Side chain choices in a minibinder against a Streptomyces DUF7455 protein

The target is a DUF7455 domain-containing protein from Streptomyces, and the sequence used here may be just one domain of it. Its binding site combines a helix, strands and nearby loops, with hydrophobic side chains lying among charged ones.

Target sequence: MTTVLTPASPLTAADRCDRCGAQAYLRVVLISGGELLFCAHHGRKFEPELKKIAAEIQDETDRLNAVQATAADEEQH

The binder is a helical miniprotein of 93 residues, which starts as: SEEERRLIDRAFVLALEVRDLLRQVRSRREFERRARRELGSYRRAAAISLNLVFNVPPGRHERELEKDSIAELRAVIEVHRRMKRIAQEAIAQ

Backbone model:
Amino acid sequence: MTTVLTPASPLTAADRCDRCGAQAYLRVVLISGGELLFCAHHGRKFEPELKKIAAEIQDETDRLNAVQATAADEEQH
Amino acid sequence: SEEERRLIDRAFVLALEVRDLLRQVRSRREFERRARRELGSYRRAAAISLNLVFNVPPGRHERELEKDSIAELRAVIEVHRRMKRIAQEAIAQ
């Protein structure tokens, strides 16, 4: 058993949306112990249903927009 | 309609959840036998659900669901809920 409470592994281009096959930017860790992956579009579309079954949602969609325009000083507390 | 779109989304997400659970099931043959027995009264909905779970090319599932009435979509959702329960019980063994 991986016993470390690790930050979720970053999603890469190899990670594909379970709905359409595009690059995934959302990882949904299921209460059942598995996971689903979604692109930003389908993650947003399915969000109401995903919230019902997720133990955790790792949302990396901000990486699409925030990578180049870092505003870390505004996000830090 | 918006209700129809919501039901399609729900059915699809549940199918993906069931597929993920089945990767953890030790005896797929036992799951399939129980599913076939318990879901017999949902013939069309069960066929759609098993196809979605076992044969998942992107996009095809949405087309099949779009042909269904609201009542049929609710039956598909009920089938997915039952498949989820059967899979969870199989994992627990």

The site includes the target's helical K45, F46, E49, L50, K52 and I53, its strand residues L30, L36 and F38, and its loop residues D18, R19 and S32. Each trial makes one mutation in the incumbent, the best design so far. All structures and effects on binding here come from computation, and none is measured.

The first trial is R19→Y, in the binder's first helix. With it in place, predicted binding is far weaker than for the starting design, which remains the incumbent. The arginine has no steady contact with the target, yet the tyrosine variant cannot be placed reliably on the site. The contacts don't explain the loss.

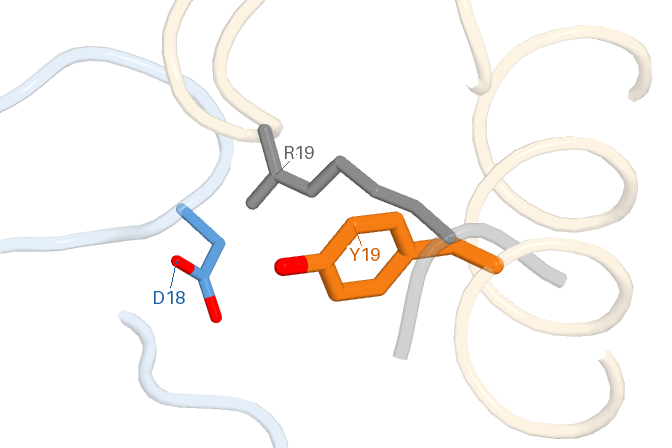
Binder R19→Y beside target D18, with the old side chain in gray, the new one in orange and target residues in blue. These views use one predicted model apiece and draw its polar contacts as dashes; the text follows the consensus of the predictions, so the two can differ.

On the same helix comes R10→E, and my guess from the modelling is that it leaves binding about unchanged. The arginine forms a salt bridge with target E49 but sits near the positive K52. Glutamate still rests against E49, now with a matching charge. Losing the bridge seems to cost little, and the incumbent stays.

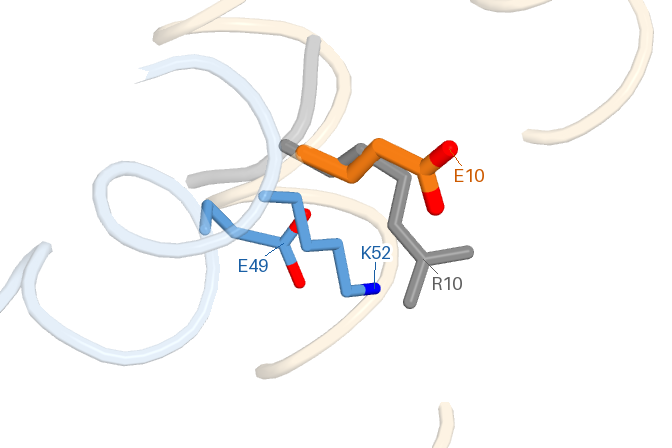
Binder R10→E with target E49 and K52.

Introducing D20→A into the first helix raises predicted affinity, and this variant becomes the incumbent. Aspartate lies against target L30 and G34, whereas alanine only grazes L30, E35 and L36. A carboxylate is costly to pull out of water without a partner, so these strands may prefer a small, neutral neighbor. Elsewhere, binder E17 gains a hydrogen bond to target S32, while binder V13 loses touch with target L50.

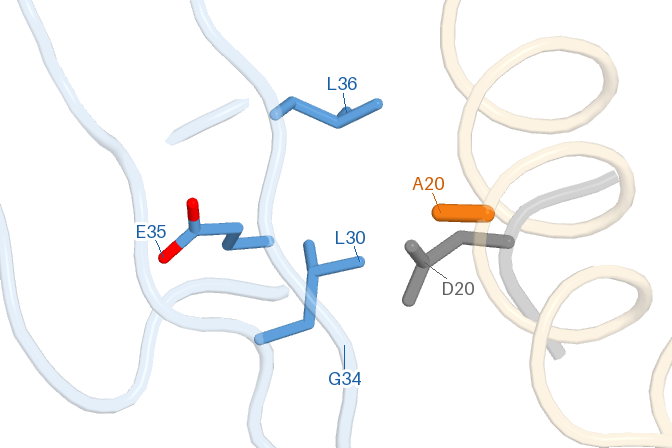
Binder D20→A with target L30, G34, E35 and L36.

With R6→H in place, early in the first helix, modelled binding is about the same as for the incumbent. Both side chains only brush target E49. Binder V13 regains target L50, but binder E62 loses a salt bridge to target K45. The mutation is not kept.

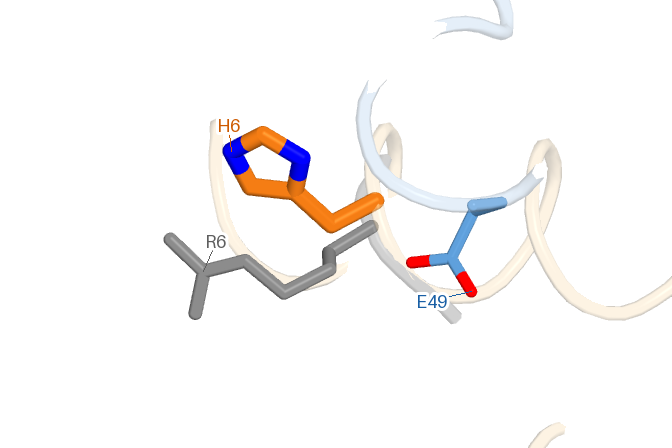
Binder R6→H with target E49.

For L16→H, the prediction is that binding weakens sharply, so leucine stays. From the first helix it nestles against target L36 and F38, while the histidine variant yields no dependable model of the complex. A polar ring is probably a poor match for these greasy strand residues.

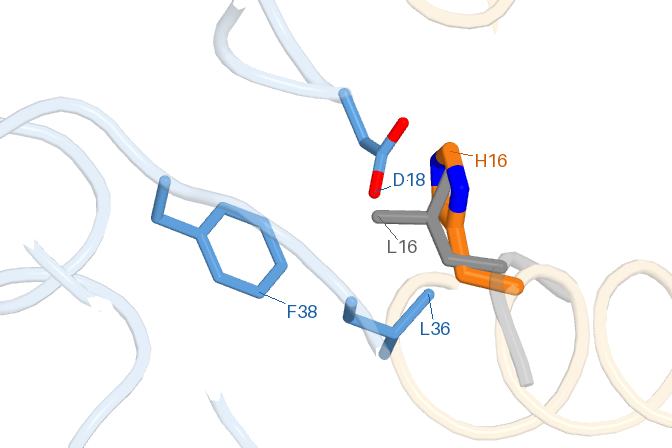
Binder L16→H with target D18, L36 and F38.

Introducing R10→W keeps computed affinity roughly level. Tryptophan gives up the salt bridge and spreads across target E49, K52 and I53. Binder V13 picks up target L50 and I53, while binder D9 ends up near the similarly negative target E49. Added packing may offset poorer electrostatics, and the incumbent stands.

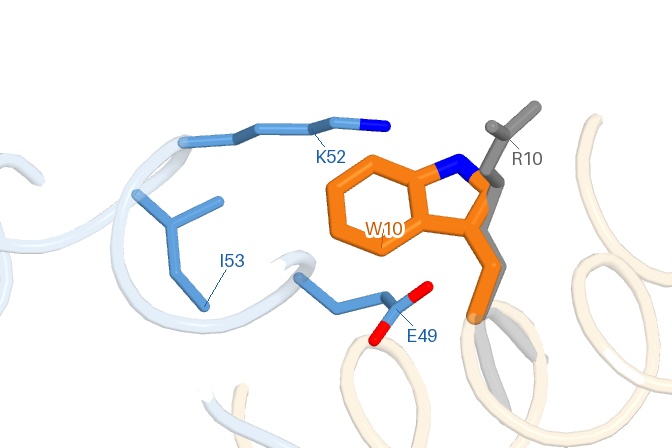
Binder R10→W with target E49, K52 and I53.

With P58→Q in the fourth helix, predicted binding about matches the incumbent's, so proline is retained. Proline leans on target R19 and C20, and glutamine keeps only C20. New hydrogen bonds join binder R23 to the backbone of target E35, and the backbone of binder P57 to target R19, with no evident net benefit.

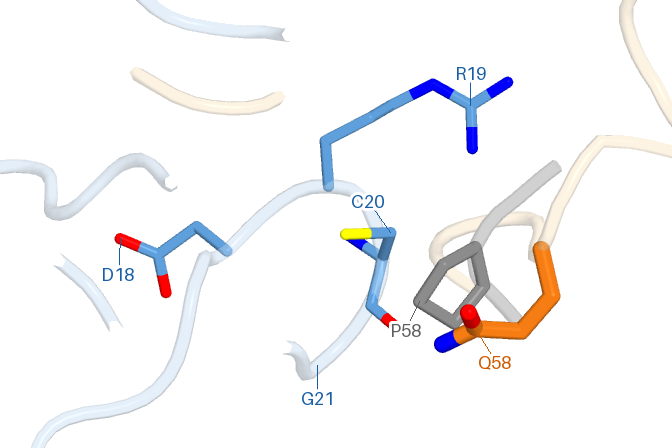
Binder P58→Q with target D18, R19, C20 and G21.

Next is L16→F, which I expect from the computation to leave binding much as it is. Phenylalanine preserves leucine's contacts with target L36 and F38 and reaches target R19 and F46. Binder V13 adds target L50 and I53, and the binder's own R19 hydrogen-bonds to the backbone of target D18. Set beside histidine, this suggests that hydrophobic character matters more here than extra reach. Leucine is carried forward.

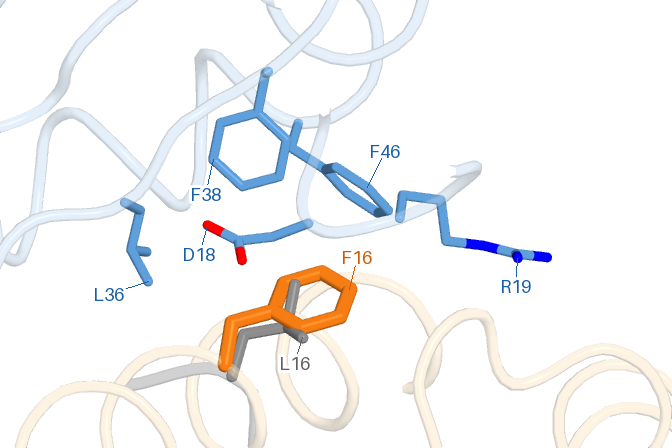
Binder L16→F with target D18, R19, L36, F38 and F46.

Putting K84→N into the fifth helix leaves predicted affinity about where it is. Lysine and asparagine both skim target S32, and although binder V13 gains target L50, the incumbent holds.

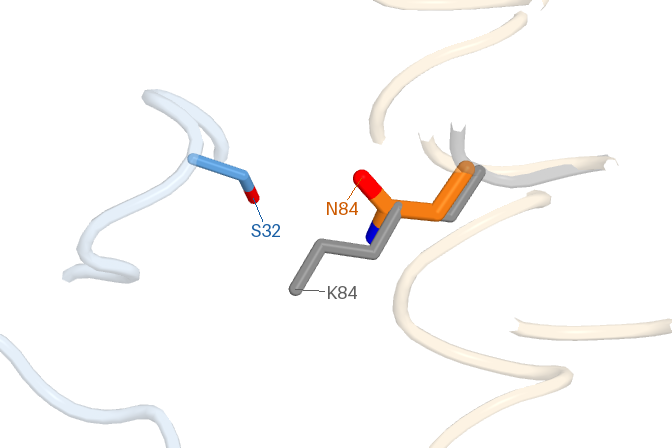
Binder K84→N with target S32.

With G59→S in the fourth helix, modelled binding is far stronger, and the variant takes over as incumbent. Serine, like glycine, makes only glancing contact with target R19, but binder V13 now meets target L50 and I53. Those same gains accompany R10→W and L16→F without improvement, so the contacts alone don't explain the jump. Serine is less flexible than glycine and might steady the local backbone.

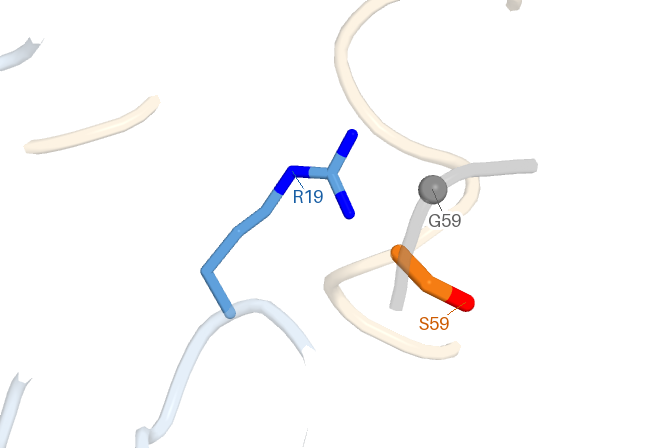
Binder G59→S with target R19.

My guess for R6→I, going by the prediction, is that it weakens binding, so arginine stays. Either residue hardly reaches target E49. Binder D9 gains a salt bridge to target K45, while binder V13 slips away from target I53. Since histidine is tolerated here in an earlier incumbent, that lost packing is a likelier cause than the missing charge.

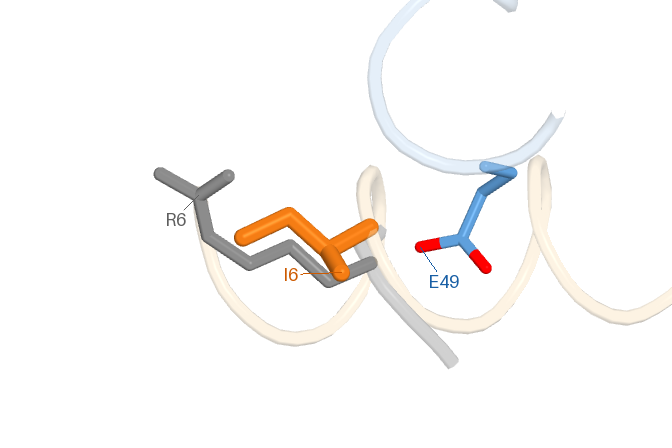
Binder R6→I with target E49.

Introducing K84→I raises computed affinity, giving a new incumbent. Isoleucine has as little contact with target S32 as lysine does, but nearby binder Q88 gains a hydrogen bond to the S32 backbone, and binder E17 leaves target I53. Asparagine also removes the charge, without benefit in its own trial, so isoleucine's nonpolar shape may help seat the fifth helix.

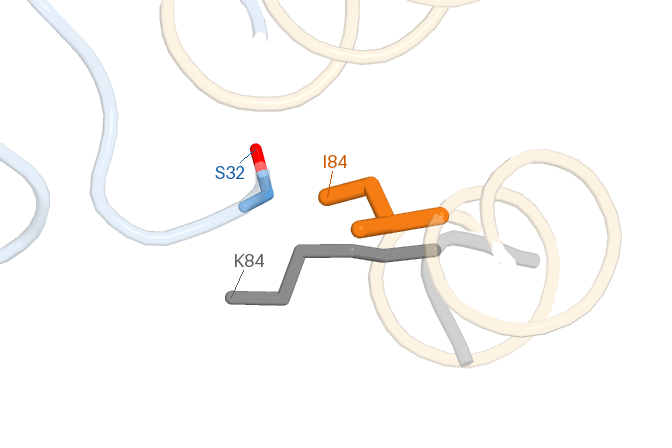
Binder K84→I with target S32.

With R10→N in place, expected binding is close to the incumbent's, and the mutation is set aside. Asparagine still touches target E49 but sheds both the salt bridge and the like charge near target K52, effects that may cancel.

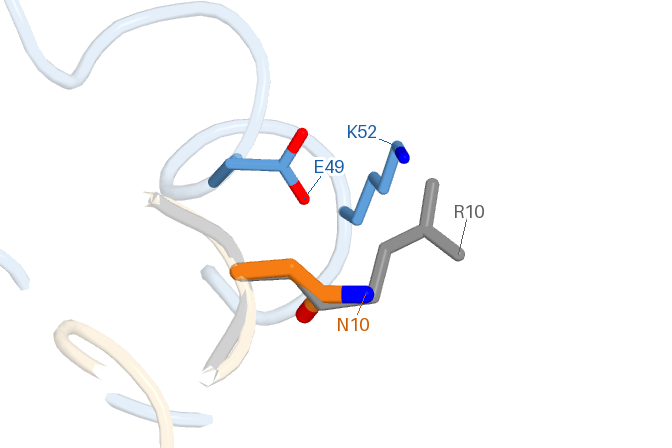
Binder R10→N with target E49 and K52.

The modelling suggests that P58→A leaves binding essentially unchanged. In this incumbent, proline only grazes target D18 and R19, and alanine does likewise. The ring appears dispensable, though with nothing gained it stays.

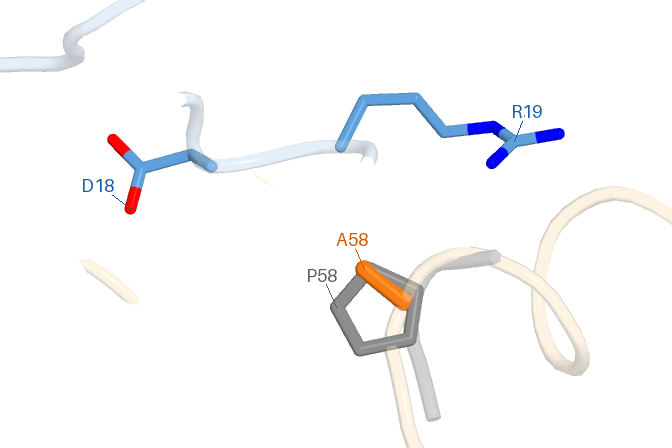
Binder P58→A with target D18 and R19.

Introducing V13→L into the first helix lowers predicted affinity, so valine is kept. Valine fits against F46, E49, L50 and I53 on the target helix. Leucine reaches target F38 but gives up I53. Both are hydrophobic, which points to shape: the shorter, beta-branched side chain seems to fit better.

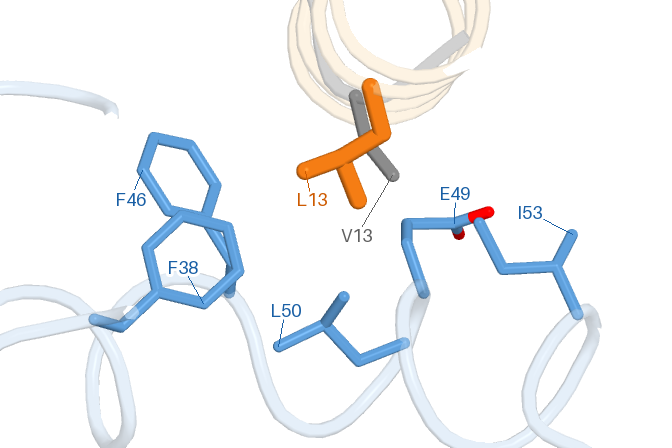
Binder V13→L with target F38, F46, E49, L50 and I53.

With R10→G in place, computed binding is about the same, and the incumbent is unchanged. Glycine loses the salt bridge, avoids the like charge at target K52 and scarcely meets target E49. Together with glutamate, tryptophan and asparagine, it suggests that this position contributes little overall.

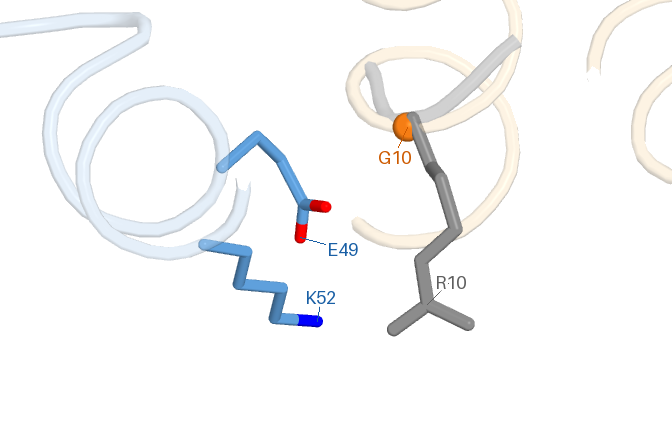
Binder R10→G with target E49 and K52.

The best design of the series carries D20→A, G59→S and K84→I, and is predicted to bind far more strongly than the start.

Final sequence: SEEERRLIDRAFVLALEVRALLRQVRSRREFERRARRELGSYRRAAAISLNLVFNVPPSRHERELEKDSIAELRAVIEVHRRMIRIAQEAIAQ

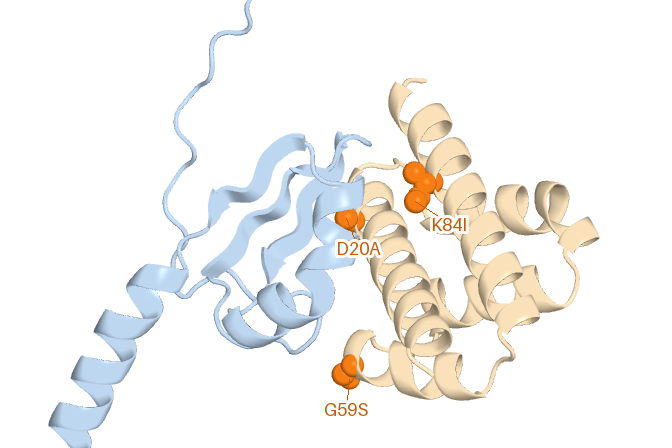
The whole final complex, with the target in pale blue, the binder in pale orange and the side chains that differ from the start as orange spheres.

What the predictions favor for this target is a hydrophobic stripe along the binder's first helix. Binder F12 lies against target R19 and F46, a compact valine at 13 fits the target helix, and leucine or phenylalanine at 16 covers target L36 and F38. Polar contacts surround the stripe, though none of these is tested by mutation: binder E17 and Q88 hydrogen-bond to target S32, binder R23 pairs with target D18, and binder E62 pairs with target R19 and K45.

At the binder's edges, the predictions prefer alanine to aspartate at 20, serine to glycine at 59 and isoleucine to lysine at 84, although all three preferred residues touch the target only lightly. Binder positions 10 and 58 tolerate every replacement tried. The choices predicted to weaken binding, and so the ones to avoid, are a polar histidine at 16, a longer leucine at 13, tyrosine at 19 and isoleucine at 6.